# Mutating a helical minibinder against a bacterial lysozyme

The target, a bacterial lysozyme: MKASNQLIVKIKEFEGLRLRAYRDSGGKPTIGYGHTLGVKMGQRITERQAEEMLEQDLWVAGRFPNTMKAIDTQGKYDAVVSFIFNLGVGNFKRSTLYRRILHHAPDRLIQAEFRRWVHSGGKVLPGLVKRREWEARRWVE

The starting minibinder, 63 residues long: MYSFDELFDEYMDAMDSGDRRAMRYKRREAERFLRAHPDDDDPDGDAANVRQIIDKIDAALAR

Co-folded model of the target and the binder:
């Protein structure tokens, strides 16, 4: 499966577009739609380059979900890819979310786990709450 | 055991450990849950999900 147009629109909304490198809340050099790999302060890109980075980053985030038999709908794929795009495949593989998906938990338990991942630096972030809620609803669409 | 959510989490632990005694114990706990909820006939409800847990444990123990 590939990222749906709905997911692409939502990632762009959540990340915003920056054509000049900036530091995110954790101090990490970031550019485009949340791209961090190899970014240096002072870097500039075009909107087309930002789109190409986003496409590549979504392809990378989709690698693991595409190996999972339990990810059998576009909604489930999009929800997990959005989670991995934001939090990393390492965090996903260590999560109760992944374990519940792997063991075919009822959707309400999987949705509850999406909704739990809302902290950064010990604080609940409203932006993460919005992302997790969209992912939880997308899971069952 | 008091809730489906707790039973499910412990079921995952038993299955992930590969410990066949833990699996058999959880199977008995799952059966106890069903006996405590004899009127739960919701096909999407907790008892239906517990029956699936038992089936998964039995499949793992048969290997």
């Amino acid at each position: 499966m590939k990222a749906s147009n709905q997911l692409i629109v939502k990632i762009k909304e959540f990340e915003g577009l920056r054509l000049r490198a900036y530091r995110d809340s954790g101090g990490k050099p970031t550019i485009g739609y949340g791209h961090t790999l190899g970014v240096k302060m002072g870097q500039r890109i075009t909107e087309r380059q930002a789109e190409e980075m986003l496409e590549q980053d979504l392809w990378v985030a989709g690698r693991f979900p595409n190996t999972m038999k339990a990810i059998d709908t576009q909604g489930k794929y999009d929800a997990v890819v959005s989670f991995i795009f934001n939090l990393g495949v390492g965090n996903f593989k260590r999560s109760t979310l992944y374990r519940r998906i792997l063991h075919h938990a009822p959707d309400r338990l999987i949705q509850a786990e999406f909704r739990r991942w809302v902290h950064s630096g010990g604080k609940v972030l409203p932006g993460l709450v919005k992302r997790r809620e969209w992912e939880a609803r997308r899971w069952v669409e | 055991m008091y809730s489906f959510d707790e039973l499910f989490d412990e079921y995952m632990d038993a299955m992930d450990s590969g410990d066949r005694r833990a699996m058999r114990y959880k199977r008995r706990e799952a059966e106890r849950f069903l006996r405590a909820h004899p009127d739960d006939d919701d096909p999407d409800g907790d008892a239906a999900n517990v029956r699936q847990i038992i089936d998964k444990i039995d499949a793992a123990l048969a290997r």

The site runs from R99 to L109 of the target, where a short loop, H104 to P106, joins two helices. R99, R100 and R108 supply positive charge, while H103, A105, P106 and L109 offer surfaces for packing. Throughout, residues numbered above 63 belong to the target, and all others to the binder.

The binder meets this site with its first and third helices. Structures and changes in binding both come from a prediction model, not from laboratory measurement. Each variant is made from, and compared with, the best design so far, called the incumbent.

## D5E + F8H + Y11E

In helix 1, D5 forms a salt bridge with R108 and touches L109. F8 lies against H103, A105, P106 and L109, and Y11 grazes H103. The triple change seems to hurt predicted binding badly. No reliable complex emerges, possibly because a polar histidine poorly replaces the hydrophobic F8, although any of the three mutations may contribute.

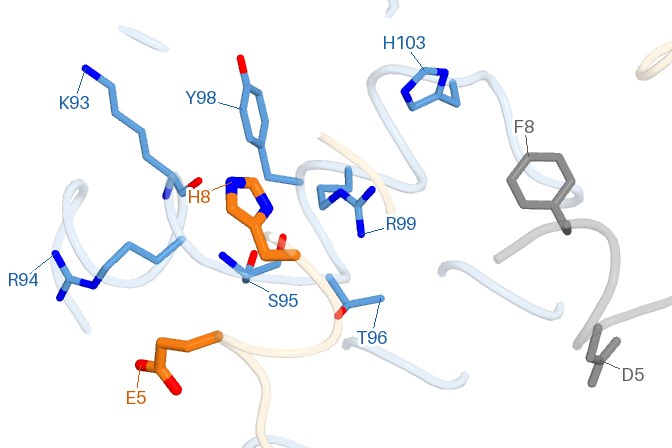
F8H and D5E laid onto the earlier pose, with old side chains gray, new ones orange and target residues, including Y98, R99 and H103, blue. These views use one predicted model apiece and draw its polar contacts as dashes; the text goes by what most predictions agree on, which may be fewer bonds.

## Y2F + M12T

Y2 sits in a loop with no lasting target contact, whereas M12 rests against R99, R100 and H103. These mutations yield a looser predicted binder. T12 keeps only H103, which suggests that threonine is too short to reach the nonpolar stems of the two arginines.

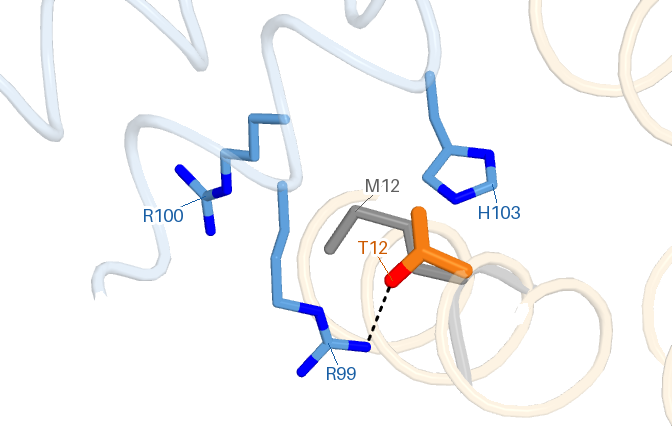
M12T beside target R99, R100 and H103.

## N49H + K56R

In helix 3, N49 touches P106 and K56 only brushes H104. For binding, the pair is predicted to be beneficial, and this variant becomes the incumbent. H49 still meets P106, and R56 now lies against H104. The flat imidazole and guanidinium groups may cover these target rings better, though their contributions cannot be separated.

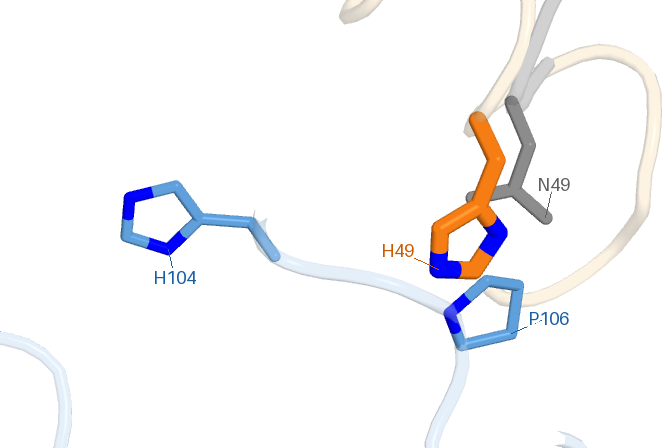
N49H beside target H104 and P106.

## F4M + D16Y

F4 covers P106 and L109, while D16, farther along helix 1, forms a salt bridge with R99 and a hydrogen bond with H103. Compared with the incumbent, the mutations produce much looser predicted binding, and the binder's placement becomes uncertain. Losing an aromatic ring and a negative charge plausibly loosens both ends of the helix.

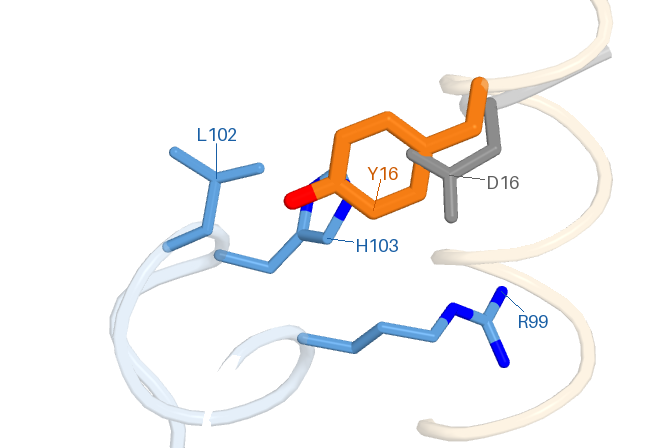
D16Y laid onto the earlier pose, with target R99, L102 and H103.

## D41T + R63A

Both residues occupy loops and have no persistent target partner. The variant is about equal to the incumbent in predicted binding and is not kept. Neither replacement engages the target, so these two charges appear dispensable when removed together.

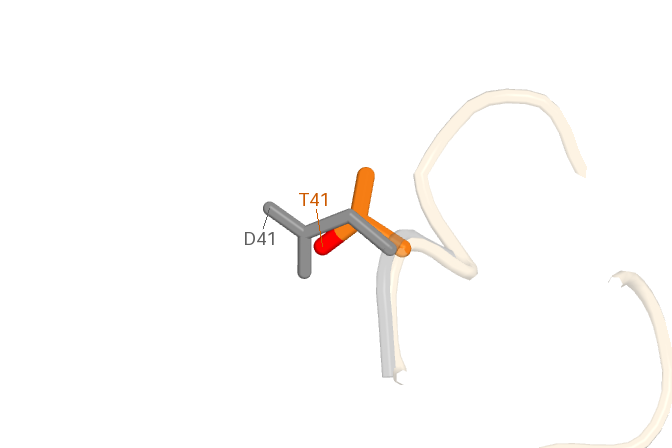
D41T, with no target residue near enough to draw.

## K26W + R63A

K26, in helix 2, stays clear of the interface, as does R63. The change seems to hurt modelled binding, although neither new residue engages the target. R63A is tolerated alongside D41T, so suspicion falls on K26W, but the contacts offer no explanation.

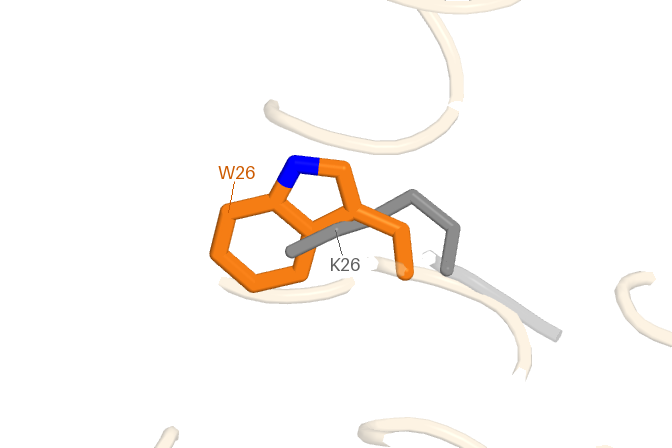
K26W, with no target residue in drawing range.

## F8H + D46E + R56Y

In the incumbent, F8 contacts H103, A105 and L109, D46 in helix 3 pairs with R108, and R56 leans on H104. The mutations yield a looser predicted binder. E46 and Y56 keep those partners, and Y11 settles against H103. H8 touches H103 and A105 and hydrogen-bonds to the H103 backbone, but loses L109. The new polar bond may not repay the lost hydrophobic contact.

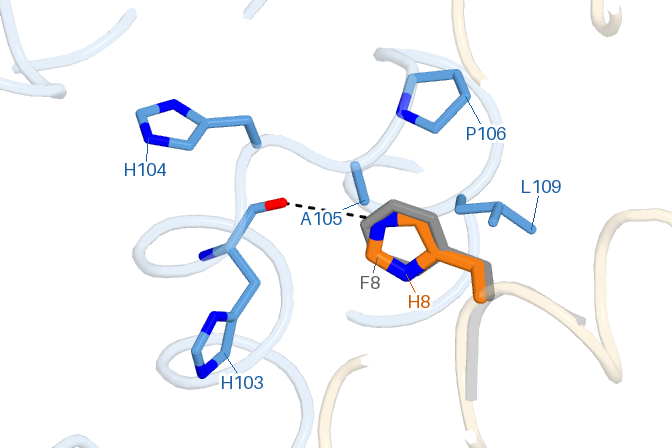
F8H among target H103, A105, P106 and L109.

## F4L + D5E + D16L

F4 lies on P106 and L109, D5 pairs with R108, and D16 holds R99 and H103. For binding, the combination is predicted to be very harmful. No dependable arrangement is found. Leucine cannot reproduce the polar bonds of D16, a likely cost, but the other mutations may share the blame.

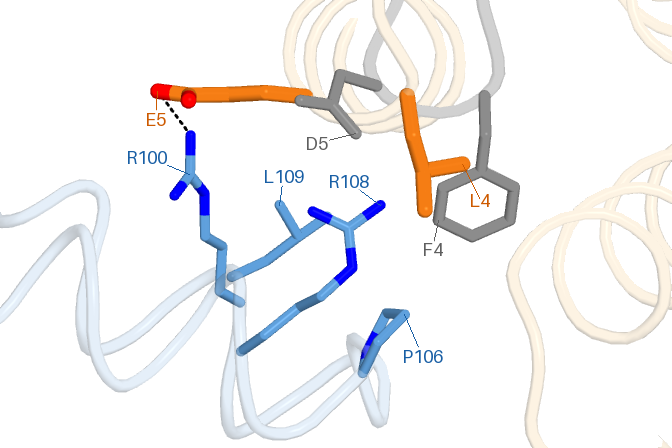
F4L and D5E near target P106, R108 and L109.

## F4L + F8V + M12I

F4, F8 and M12 form a hydrophobic stripe along helix 1, reaching from P106 and L109 across H103 to R99. Mutating all three produces far looser computed binding, with no trustworthy complex. All the replacements are nonpolar, so shape and reach probably matter as well as hydrophobicity.

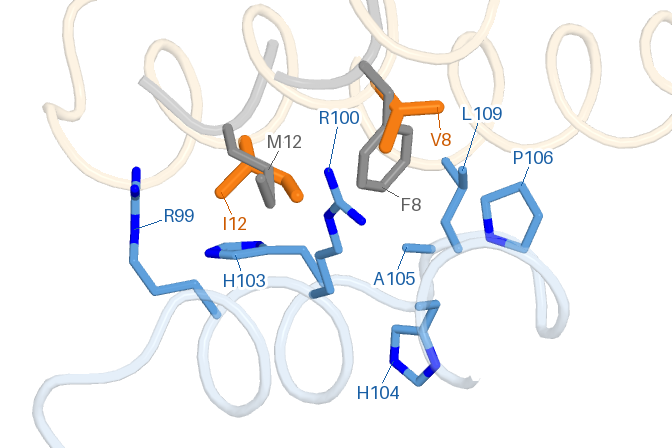
F8V and M12I near target R99, R100, H103 and L109.

## H49F + R56H

H49 and R56 rest on P106 and H104, respectively. The variant is predicted to be a much weaker binder than the incumbent and cannot be placed reliably. Phenylalanine lacks histidine's polar nitrogens, and histidine lacks arginine's reach, so either mutation could weaken the hold on the target loop.

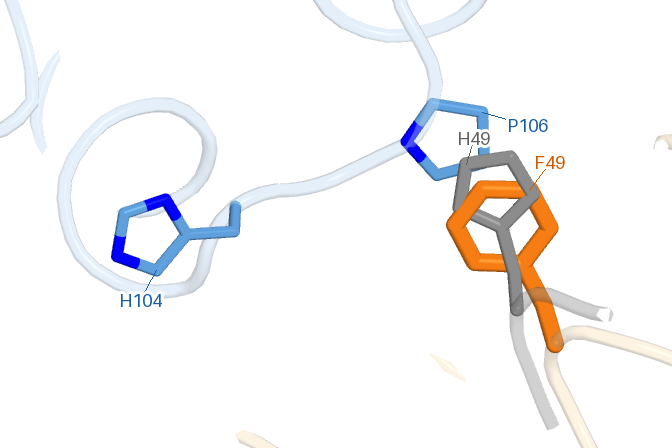
H49F beside target H104 and P106.

## F8V + D16N

F8 sits against H103, A105 and L109, and D16 bonds to R99 and H103. This change seems to hurt predicted binding severely, leaving no credible contacts to inspect. Valine presumably covers less of the nonpolar patch, and neutral asparagine cannot form a salt bridge.

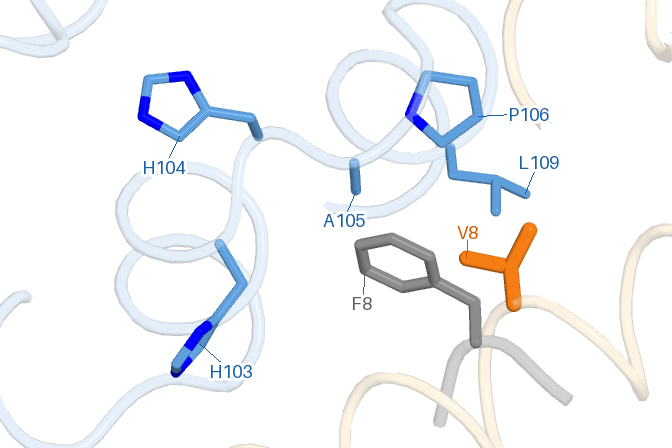
F8V among target H103, A105, P106 and L109.

## Y2P + Q52R

Neither Y2, in the opening loop, nor Q52, in helix 3, holds a steady target contact. The mutations yield a tighter predicted binder, which becomes the incumbent. P2 and R52 also lack lasting partners, so contacts do not explain the gain. Proline might stiffen the lead-in to helix 1, but that is conjecture.

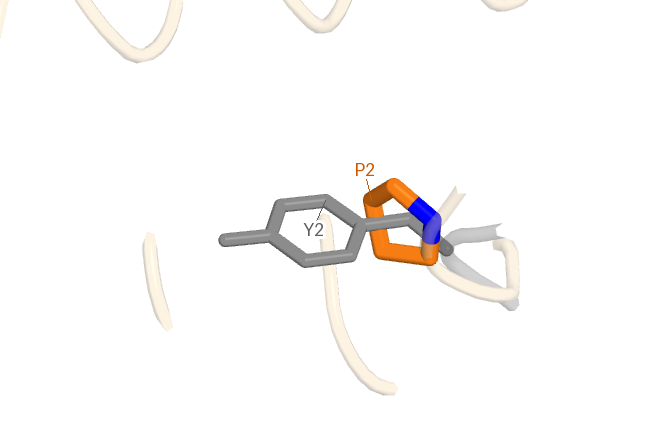
Y2P, with no target residue close enough to show.

## F4L + D5Q

F4 covers P106 and L109, next to the salt bridge from D5 to R108. For binding, the pair is predicted to be very harmful. L4 merely skims P106 and R108, and Q5 touches L109 but forms no salt bridge. Losing packing and charge pairing together probably unseats this end of helix 1.

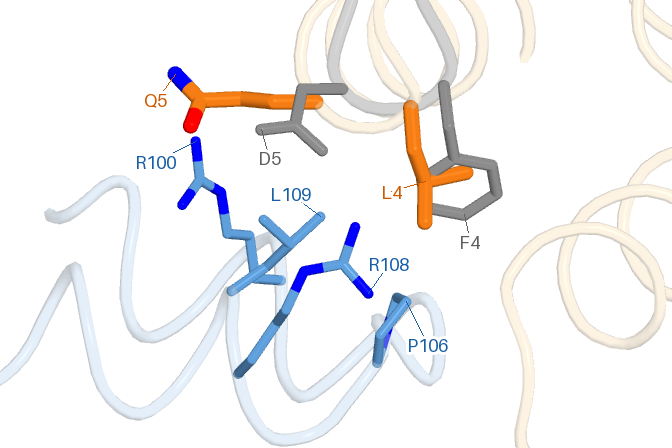
F4L and D5Q near target P106, R108 and L109.

## F4H + F8I + Y11F

F4 and F8 share P106 and L109, F8 also meets H103 and A105, and Y11 grazes H103. Against the incumbent, the mutations produce much looser modelled binding. The complex is too uncertain to read, but the result fits a preference for phenylalanine at positions 4 and 8.

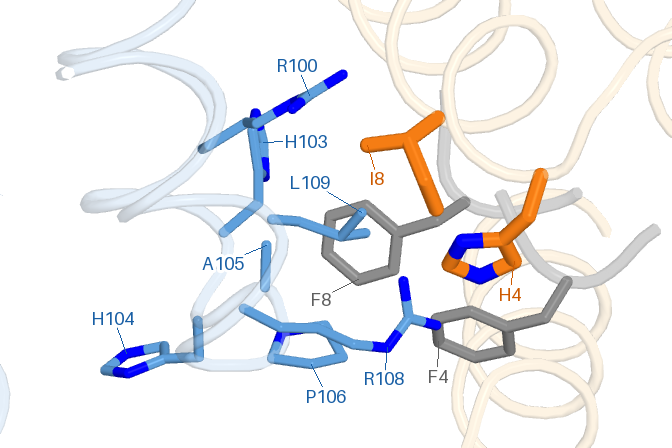
F8I and F4H near target H103, A105, P106 and L109.

## M12H + D16H

M12 spans R99, R100 and H103, and D16 bonds to R99 and H103. The variant is a far weaker predicted binder than the incumbent, with no reliable placement. Histidine offers neither a flexible nonpolar chain nor a negative charge, so it probably suits this arginine-rich patch poorly.

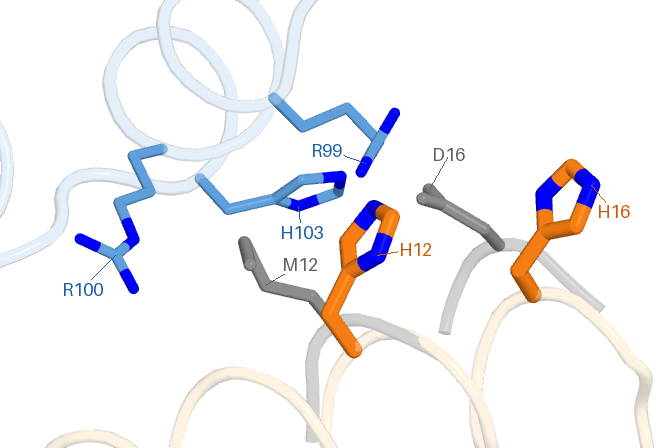
M12H and D16H beside target R99, R100 and H103.

## K26F + H49D + I53V

H49 lies on P106, while K26 and helix 3 residue I53 make no lasting target contact. The change seems to hurt predicted binding greatly. F26 and V53 stay off the interface. D49 keeps P106 and gains a salt bridge with R108, but R56 loses H104. The new charge pair may come at the cost of shifting helix 3.

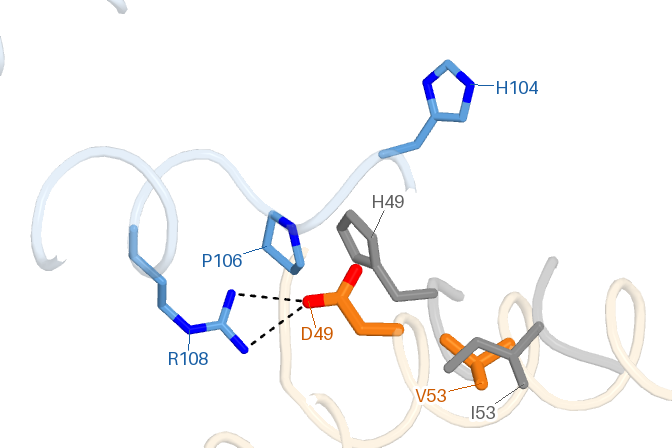
H49D and I53V near target H104, P106 and R108.

## K26F + H49E

Of the two original residues, only H49 touches the target, at P106. The mutations yield a much looser predicted binder. E49 retains P106 and D5 gains L109, yet R56 again loses H104, this time without I53V. An acid at position 49 may disturb helix 3, but both variants carry K26F, and the earlier K26W variant also casts doubt on an aromatic residue there.

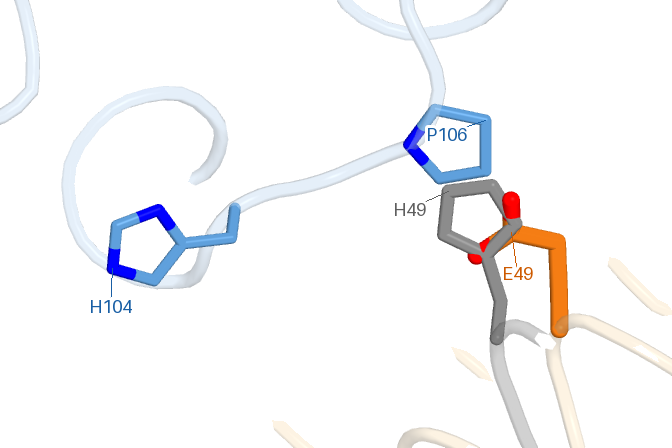
H49E beside target H104 and P106.

## A47V + V50A + D55A

All three residues lie in helix 3 without persistent target contacts. For binding, the combination is predicted to be beneficial, and it becomes the incumbent. The new side chains stay off the interface, but D5 gains L109, and loop residue D44 now touches P106 and hydrogen-bonds to the D107 backbone. Repacking within the binder may bring that loop closer, although no single mutation can be credited.

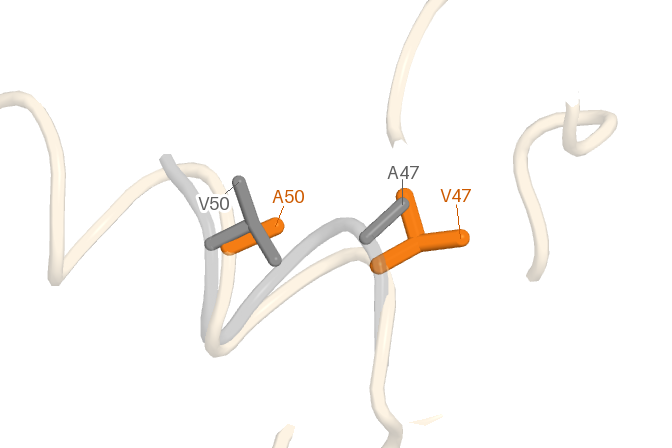
A47V and V50A, with no target residue near enough to draw.

## M15L + H49Y + R56E

M15, in helix 1, touches H103, and R56 rests on H104. H49 meets P106 and, in this incumbent, hydrogen-bonds to the H104 backbone. The mutations produce far looser predicted binding. L15 keeps H103, and Y49 lies on A105 and P106 without the hydrogen bond. E56 lets go of H104, and D44 loses P106 and D107. The damage therefore seems to center on helix 3 and the preceding loop.

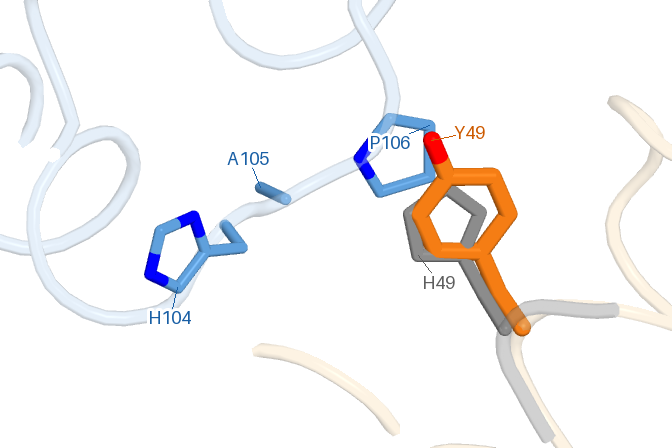
H49Y beside target H104, A105 and P106.

## Y2P + A47V + N49H + V50A + Q52R + D55A + K56R

The best design carries these seven mutations. Its interface is modelled with confidence, and its predicted binding is far better than that of the starting design.

The final sequence: MPSFDELFDEYMDAMDSGDRRAMRYKRREAERFLRAHPDDDDPDGDVAHARRIIARIDAALAR

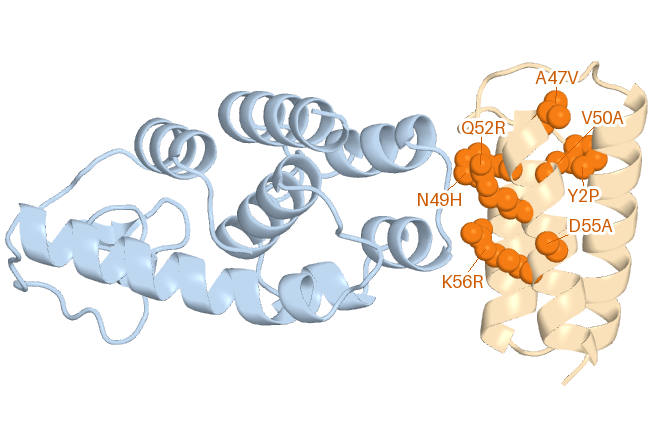
The final complex, with the target pale blue, the binder pale orange and side chains that differ from the start as orange spheres.

The predictions favor a hydrophobic stripe on helix 1, flanked by acids. F4 and F8 cover the patch around P106, the long M12 reaches R99, R100 and H103, and M15 adds packing on H103. D5 pairs with R108, D9 with R100, and D13 and D16 with R99, although D9 and D13 are untested by mutation.

On helix 3, they favor an acid at position 46 facing R108, histidine at 49 for both packing and hydrogen bonding, and arginine at 56 against H104. Nearby, D44 bonds to the D107 backbone despite the two residues' like charges. Mutations outside the interface can also improve predicted binding, perhaps by adjusting how the binder presents its contact residues.

The predictions disfavor variants that replace the phenylalanines or M12, neutralize D5 or D16, put acids or larger rings at position 49, reverse the charge at 56, or place an aromatic residue at 26. Because every variant combines mutations, these preferences are firmer for groups of positions than for any one alone.